User: A tyrosine on a short helix, with aspartate-bearing loops nearby, marks this site on an FeS cluster biogenesis domain-containing protein.

The target sequence is: MSNSESVKMNVKAGAADKIKKSVKDGQVVLLSLNDGSNKYSNIAGSCAAGTRFQFVVLDQQDPDFSLRVENNAGLDLYTSPAEMQYLGNDLVVDEKNAAISLADDSGVIDAAMTVSENN

The starting antibody Fv is: VH: QVQLVQSGAEVKKPGASVKVSCKASGYTSTSGPTHWVRQAPGQGLEWMGRIHPGGLFIKYAPRLQDRVTMTRDTSTSTVYMELSSLRSEDTAVYYCARTDKIYTDGSTRRQYWGQGTTVTVSS VL: DVVMTQSPLSLPVTLGQPASISCKSSQSIDDDDGFTFLNWFQQRPGQSPRRLIYKISNRDSGVPDRFSGSGSGTDFTLKISRVEAEDVGVYYCMQISELGLTFGQGTRLEIK

Computed backbone of the complex, before any changes:
């Protein structure tokens, strides 16, 4: 087996509930940049857009997002090498101020993530 | 294996700026964010901010945010910290630090620190 | 902001004896699943800091098992089971908050 970076995420209960409302059986979830750098970006509609993260819900796995994200929420979750440039260790996804936040072992990365459904 | 090498000592006058570099060398693929931490003589550690390798998601300590800027140069694996409007209380040793990624083979994580850069601010 | 208060500030210890350093946060920083970003650092005289412990109780690579961390809520402890001469230095706790990272003021460990 190839030696790749380990990506682990602790999804807090409130955030897990919000994400799972958009996820049906058999669907895959991506941890993706929402910055215009990939096909899932939708930054045209955001006035506060800078670099953002989002969860993208798909019917099938995208081979460009091949890094599995181990998590405690039962999500079939993936990311890509491009995202890894902005992620430290020990990812935490929480609900704060009515928004989904992403943090790592260096603090909060994005305080206002979205969950989007592709299709 | 990974070494963080910082630029040399600097002597500055009040009101000037200083820019400290931190270059990663040796084998490395990806790393977490680069942090800057300073230590005034005889004092404790003060976190100044961090910048992720991609050059975005920069966070500055609130006390310093008006005067500190962090940038990077991916072609040289170098991160910079610039502090403007220097005062005598900015006299300190400035450190950079980074954390290795954890790998699927069970490699344990390690944190690396630069050797420190002494900045002296005196009239 | 979260304030981290260490005690004692100076800790003279006899070689081979245990040492214990306390770190108290101004507000609770742990969560229900134990993913709390509370770290411990060592700075030997004349050297750069070194991370010893991450997430309360996990030792960094190469850190001897005589170092251990524990705690929850607002109260955290670093223990050294048997102090060695190389353990002389200043020890810092650190927490992660939404505004960034905050160090405690440090505990100077000395051999008496």

How should I read the mutants?

Reply: Every structure and binding effect here comes from computation rather than experiment. Each mutant is compared with the template, the best design so far. Numbering runs sequentially along each chain, not by an antibody scheme.

User: What does heavy-chain proline 33 to glutamine do?

Reply: It is predicted to weaken binding. Glutamine keeps this CDR-H1 position against target Ser106 and adds a hydrogen bond to target Asp104. However, heavy-chain Gly54 and Lys101 lose hydrogen bonds to the target helix, which may outweigh the gain.

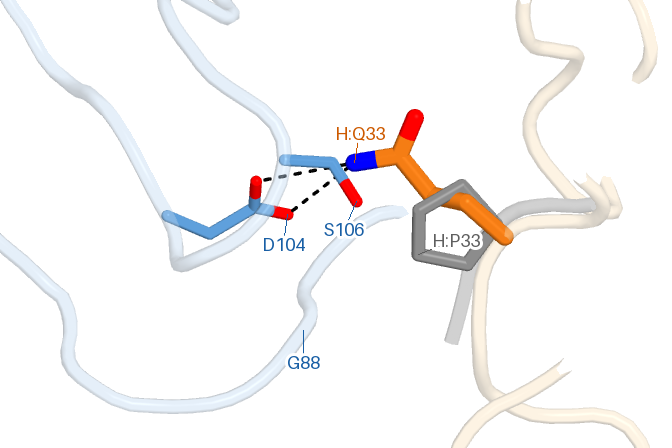
Heavy-chain proline 33 (gray) to glutamine (orange), with target Gly88, Asp104 and Ser106 in blue. In every panel, a dashed line is a polar contact in that particular model; the text follows the consensus of the predictions, so the two can differ.

User: And light-chain phenylalanine 37 to serine?

Reply: Predicted binding weakens sharply. The CDR-L1 ring rests against target Asp90, Val92, Asp104 and Asp105, a surface serine is probably too small to cover. The mutant cannot be placed reliably, so its contacts are unknown.

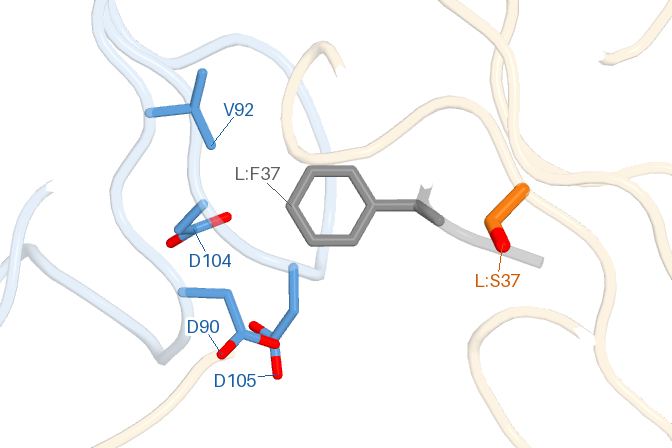
Light-chain phenylalanine 37 to serine, with target Asp90, Val92, Asp104 and Asp105.

User: What about heavy-chain arginine 50 to tryptophan?

Reply: This mutation is predicted to weaken binding greatly. In CDR-H2, arginine touches target Ser106 and hydrogen-bonds to the backbone of target Val108. Tryptophan bonds to the Ser106 backbone instead and reaches target Ile109, but heavy-chain Gly54 and Ile102 lose backbone bonds to target Gln85 and Ser6. Its bulk may shift the wider interface.

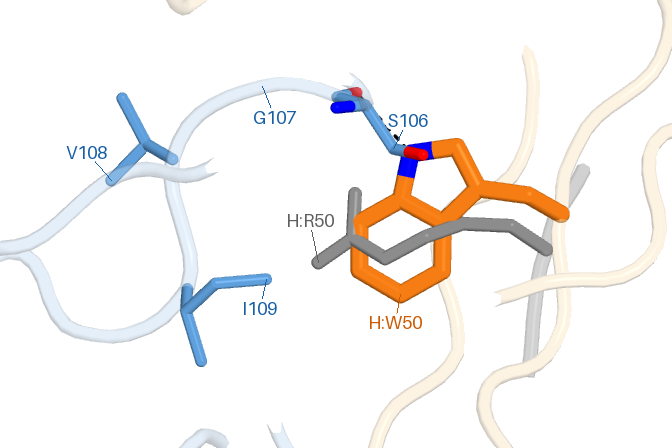
Heavy-chain arginine 50 to tryptophan, beside target Ser106 through Ile109.

User: How does light-chain phenylalanine 35 to arginine fare?

Reply: Much weaker binding is predicted, with no dependable model of the complex. This CDR-L1 phenylalanine only grazes target Asn10, so its contacts do not explain so large a loss.

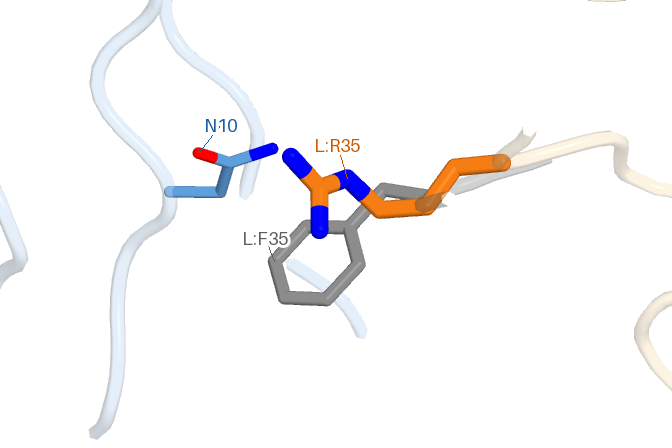
Light-chain phenylalanine 35 to arginine, near target Asn10.

User: What follows from heavy-chain tyrosine 103 to leucine?

Reply: It is predicted to strengthen binding, and this mutant becomes the template. In CDR-H3, tyrosine lies against target Asn3 and Glu5, while leucine keeps only Glu5. Heavy-chain Thr104 gains contact with target Ser6 as the loop gives up hydrogen bonds to Asn3. The smaller side chain may let the loop settle better, though the contacts alone do not establish that.

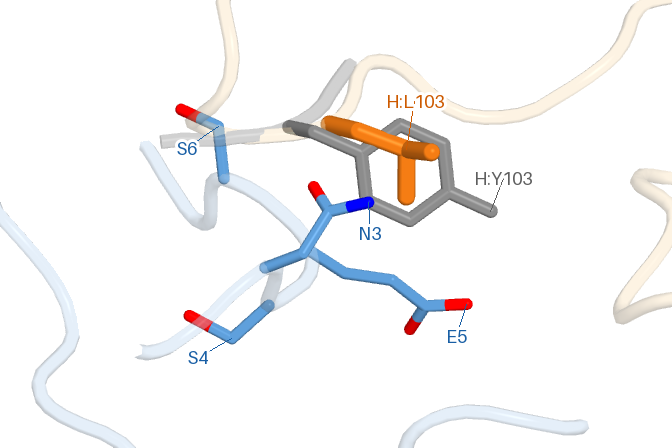
Heavy-chain tyrosine 103 to leucine, alongside target Asn3 through Ser6.

User: And heavy-chain serine 31 to glycine?

Reply: Predicted binding is essentially unchanged. Neither residue holds a lasting target contact from this CDR-H1 position. Although heavy-chain Thr30 gains a hydrogen bond to target Glu5, the template keeps serine.

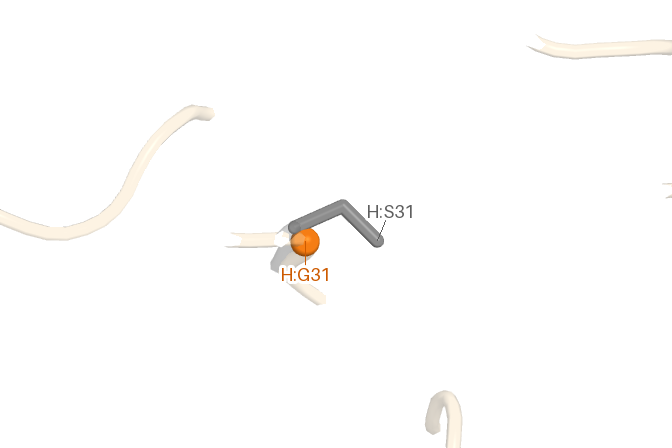
Heavy-chain serine 31 to glycine, with no target residue near enough to draw.

User: What about light-chain aspartate 33 to glutamine?

Reply: This is predicted to weaken binding substantially. The CDR-L1 aspartate only brushes target Asn10 and Lys12, whereas glutamine hydrogen-bonds to target Asn72. Meanwhile, heavy-chain Gly54, Phe57 and Lys101 lose interactions with target Tyr86, Leu33 and Glu5, respectively. Removing a negative charge near Lys12 may alter how the antibody sits.

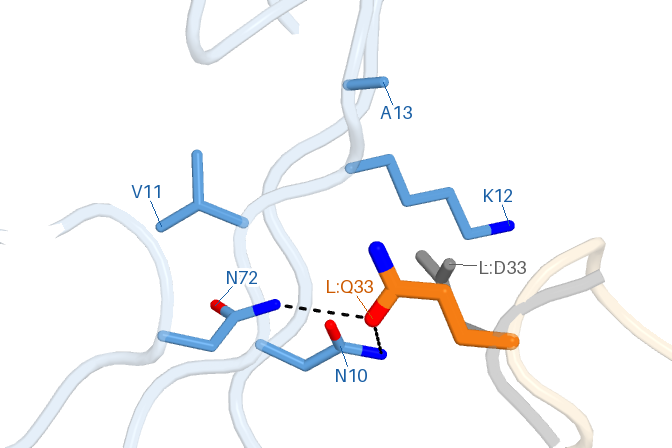
Light-chain aspartate 33 to glutamine, with target Asn10, Lys12 and Asn72.

User: What happens with heavy-chain aspartate 100 to valine?

Reply: Binding is predicted to weaken severely, and the mutant's placement is uncertain. Aspartate bonds to target Asn89 through its backbone, which valine also has. The cause may therefore be indirect, perhaps a branched, nonpolar side chain reshaping CDR-H3.

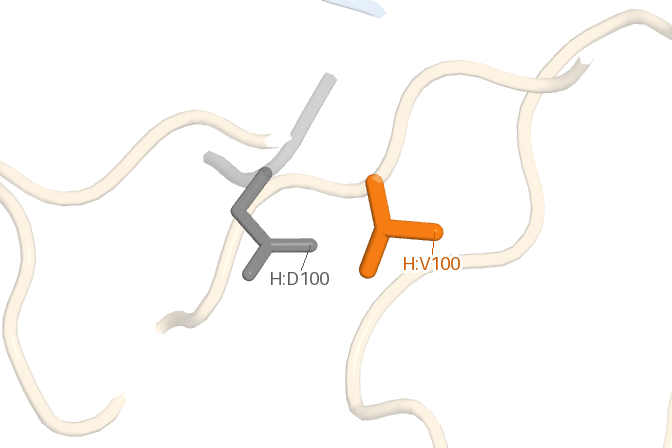
Heavy-chain aspartate 100 to valine, with no target residue within drawing range.

User: And heavy-chain aspartate 105 to serine?

Reply: The prediction is about level, so the template stands. This CDR-H3 aspartate touches and hydrogen-bonds to target Asn3, while serine makes no persistent contact. Heavy-chain Lys101 also trades target Glu5 for Gly88, and heavy-chain Ile102 loses its bond to target Ser6. These links to the target's N-terminus seem dispensable.

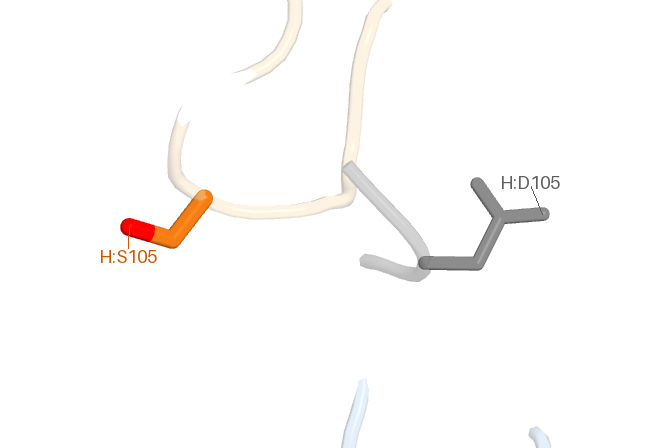
Heavy-chain aspartate 105 to serine, with the old binder overlaid on the new pose and no target residue close enough to show.

User: What does light-chain phenylalanine 37 to histidine do?

Reply: It is predicted to weaken binding drastically. No trustworthy pose shows whether histidine keeps phenylalanine's contacts around target Val92. Taken with the serine mutant, this suggests the position needs a large nonpolar face that a smaller, polar ring cannot supply.

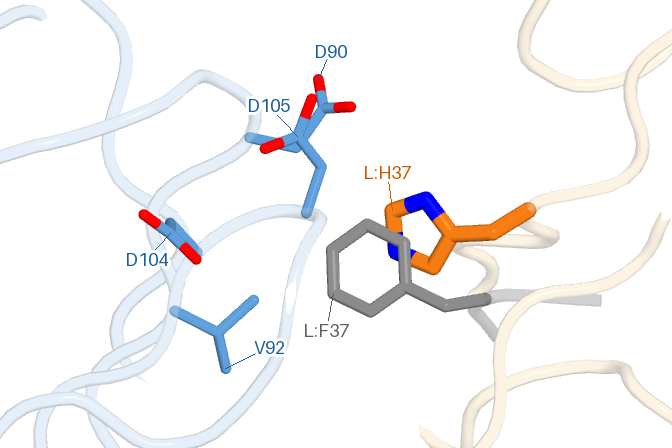
Light-chain phenylalanine 37 to histidine, with target Asp90, Val92, Asp104 and Asp105.

User: How about heavy-chain histidine 52 to tyrosine?

Reply: Predicted binding strengthens, and the mutation joins the template. Like histidine, this CDR-H2 tyrosine lies against target Tyr86 and hydrogen-bonds to target Asp104, but it also presses against that aspartate. The longer side chain probably fills the space better, even though heavy-chain Pro33 and Arg50 lose packing against target Ser106.

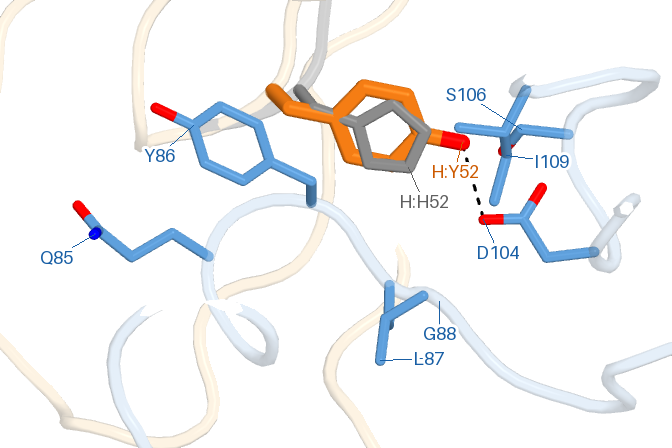
Heavy-chain histidine 52 to tyrosine, among target residues including Tyr86, Asp104 and Ser106.

User: And light-chain phenylalanine 35 to tyrosine?

Reply: Little change in binding is predicted, so phenylalanine stays. It now contacts target Val92, and tyrosine keeps that contact while adding target Asp90. Given the arginine result, an aromatic ring may be what matters here.

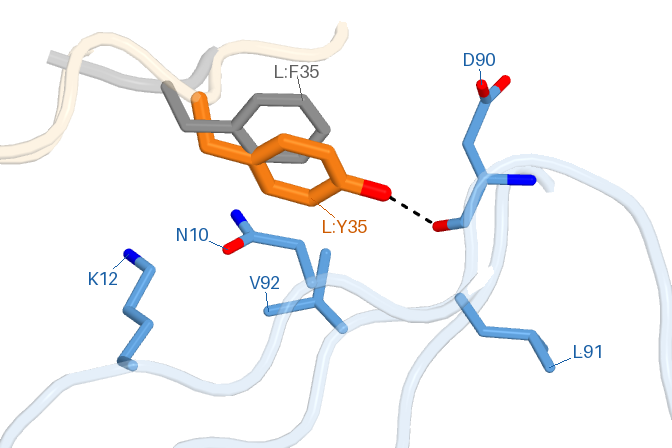
Light-chain phenylalanine 35 to tyrosine, near target Lys12, Asp90 and Val92.

User: What comes of heavy-chain leucine 56 to arginine?

Reply: Modelled binding holds steady, leaving the template as it is. In CDR-H2, leucine touches target Thr51 and Tyr86. Arginine retains Tyr86 and exchanges Thr51 for a salt bridge to target Asp35. The cost of drawing charges out of water may cancel that gain.

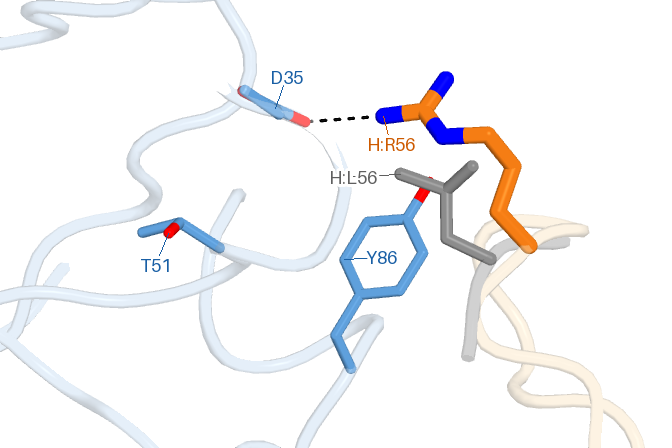
Heavy-chain leucine 56 to arginine, with target Asp35, Thr51 and Tyr86.

User: What about heavy-chain isoleucine 102 to valine?

Reply: It is predicted to leave binding much the same and is not carried forward. Valine preserves this CDR-H3 position's backbone bond to target Asn89, but loses the packing there and the backbone bond to target Ser6. Isoleucine's extra carbon seems to add little.

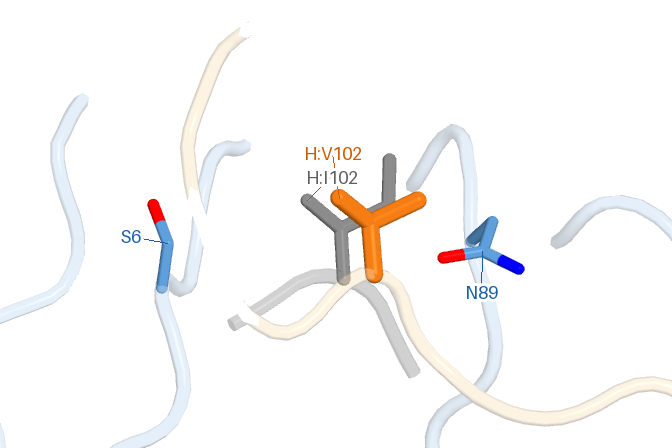
Heavy-chain isoleucine 102 to valine, with target Ser6 and Asn89.

User: And heavy-chain threonine 30 to arginine?

Reply: No clear shift in binding is predicted, and threonine remains. Either residue merely skims target Glu5 from CDR-H1, so the added positive charge forms no salt bridge.

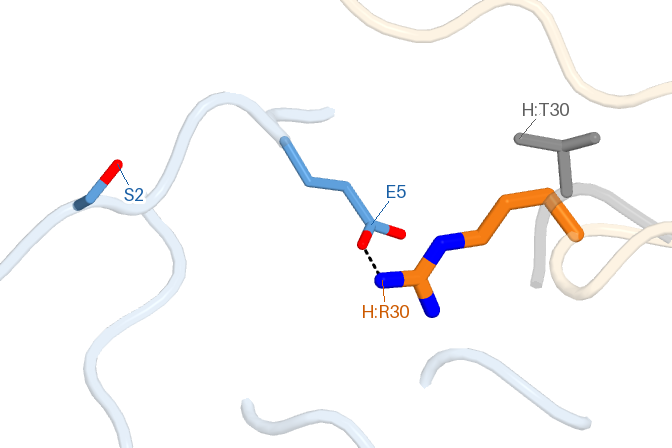
Heavy-chain threonine 30 to arginine, near target Ser2 and Glu5.

User: What does heavy-chain glycine 55 to asparagine do?

Reply: The mutation is predicted to weaken binding. Glycine lightly touches target Tyr86, while asparagine has no stable contact, and neighboring heavy-chain Gly54 loses its backbone bond to that tyrosine. CDR-H2 may need glycine's conformational freedom here.

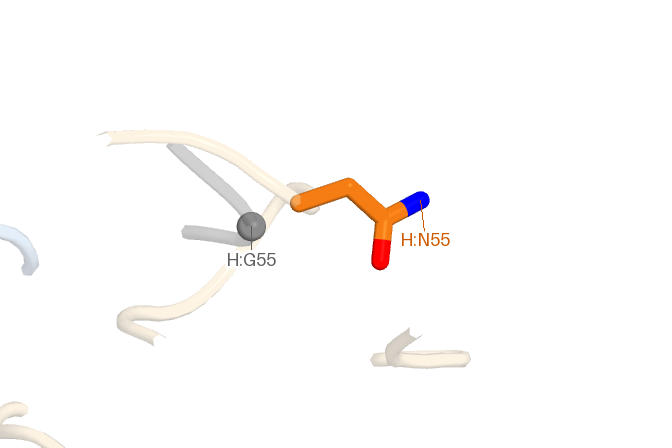
Heavy-chain glycine 55 to asparagine, with no target residue near enough to appear.

User: Which design comes out best?

Reply: The template carrying heavy-chain tyrosine 103 to leucine and histidine 52 to tyrosine. It is predicted to bind far more strongly than the start, with a confidently modelled interface.

Its sequence is: VH: QVQLVQSGAEVKKPGASVKVSCKASGYTSTSGPTHWVRQAPGQGLEWMGRIYPGGLFIKYAPRLQDRVTMTRDTSTSTVYMELSSLRSEDTAVYYCARTDKILTDGSTRRQYWGQGTTVTVSS VL: DVVMTQSPLSLPVTLGQPASISCKSSQSIDDDDGFTFLNWFQQRPGQSPRRLIYKISNRDSGVPDRFSGSGSGTDFTLKISRVEAEDVGVYYCMQISELGLTFGQGTRLEIK

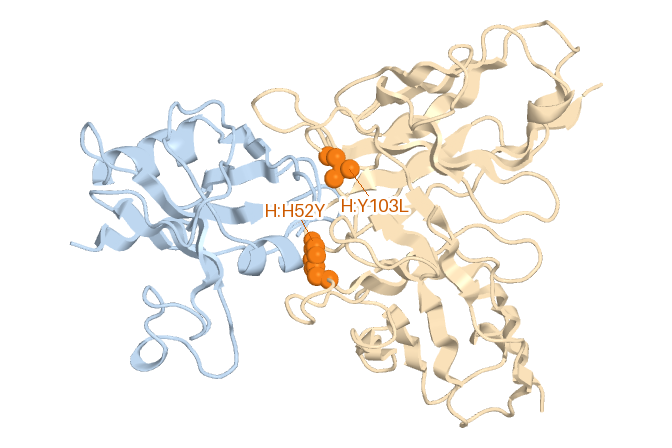
The whole final complex, with the target pale blue, the binder pale orange and the changed side chains as orange spheres.

User: What does this target want from a binder?

Reply: The predictions favor aromatic packing with polar partners around it. Heavy-chain Tyr52 spans target Tyr86 and Asp104, while light-chain Phe37 and an aromatic residue at light-chain 35 cover target Val92. Leucine is preferred to tyrosine at heavy-chain 103. Heavy-chain Phe57 also packs around target Tyr86, and heavy-chain Arg109 and light-chain Lys55 form salt bridges with target Asp90, though no mutant tests these.

The predictions also favor keeping heavy-chain Arg50, Gly55 and Asp100 and light-chain Asp33, whereas heavy-chain 30, 31, 56, 102 and 105 tolerate the substitutions tried. They argue against small or polar residues at light-chain 37, arginine at light-chain 35, and gaining a local hydrogen bond at the expense of contacts with the target helix.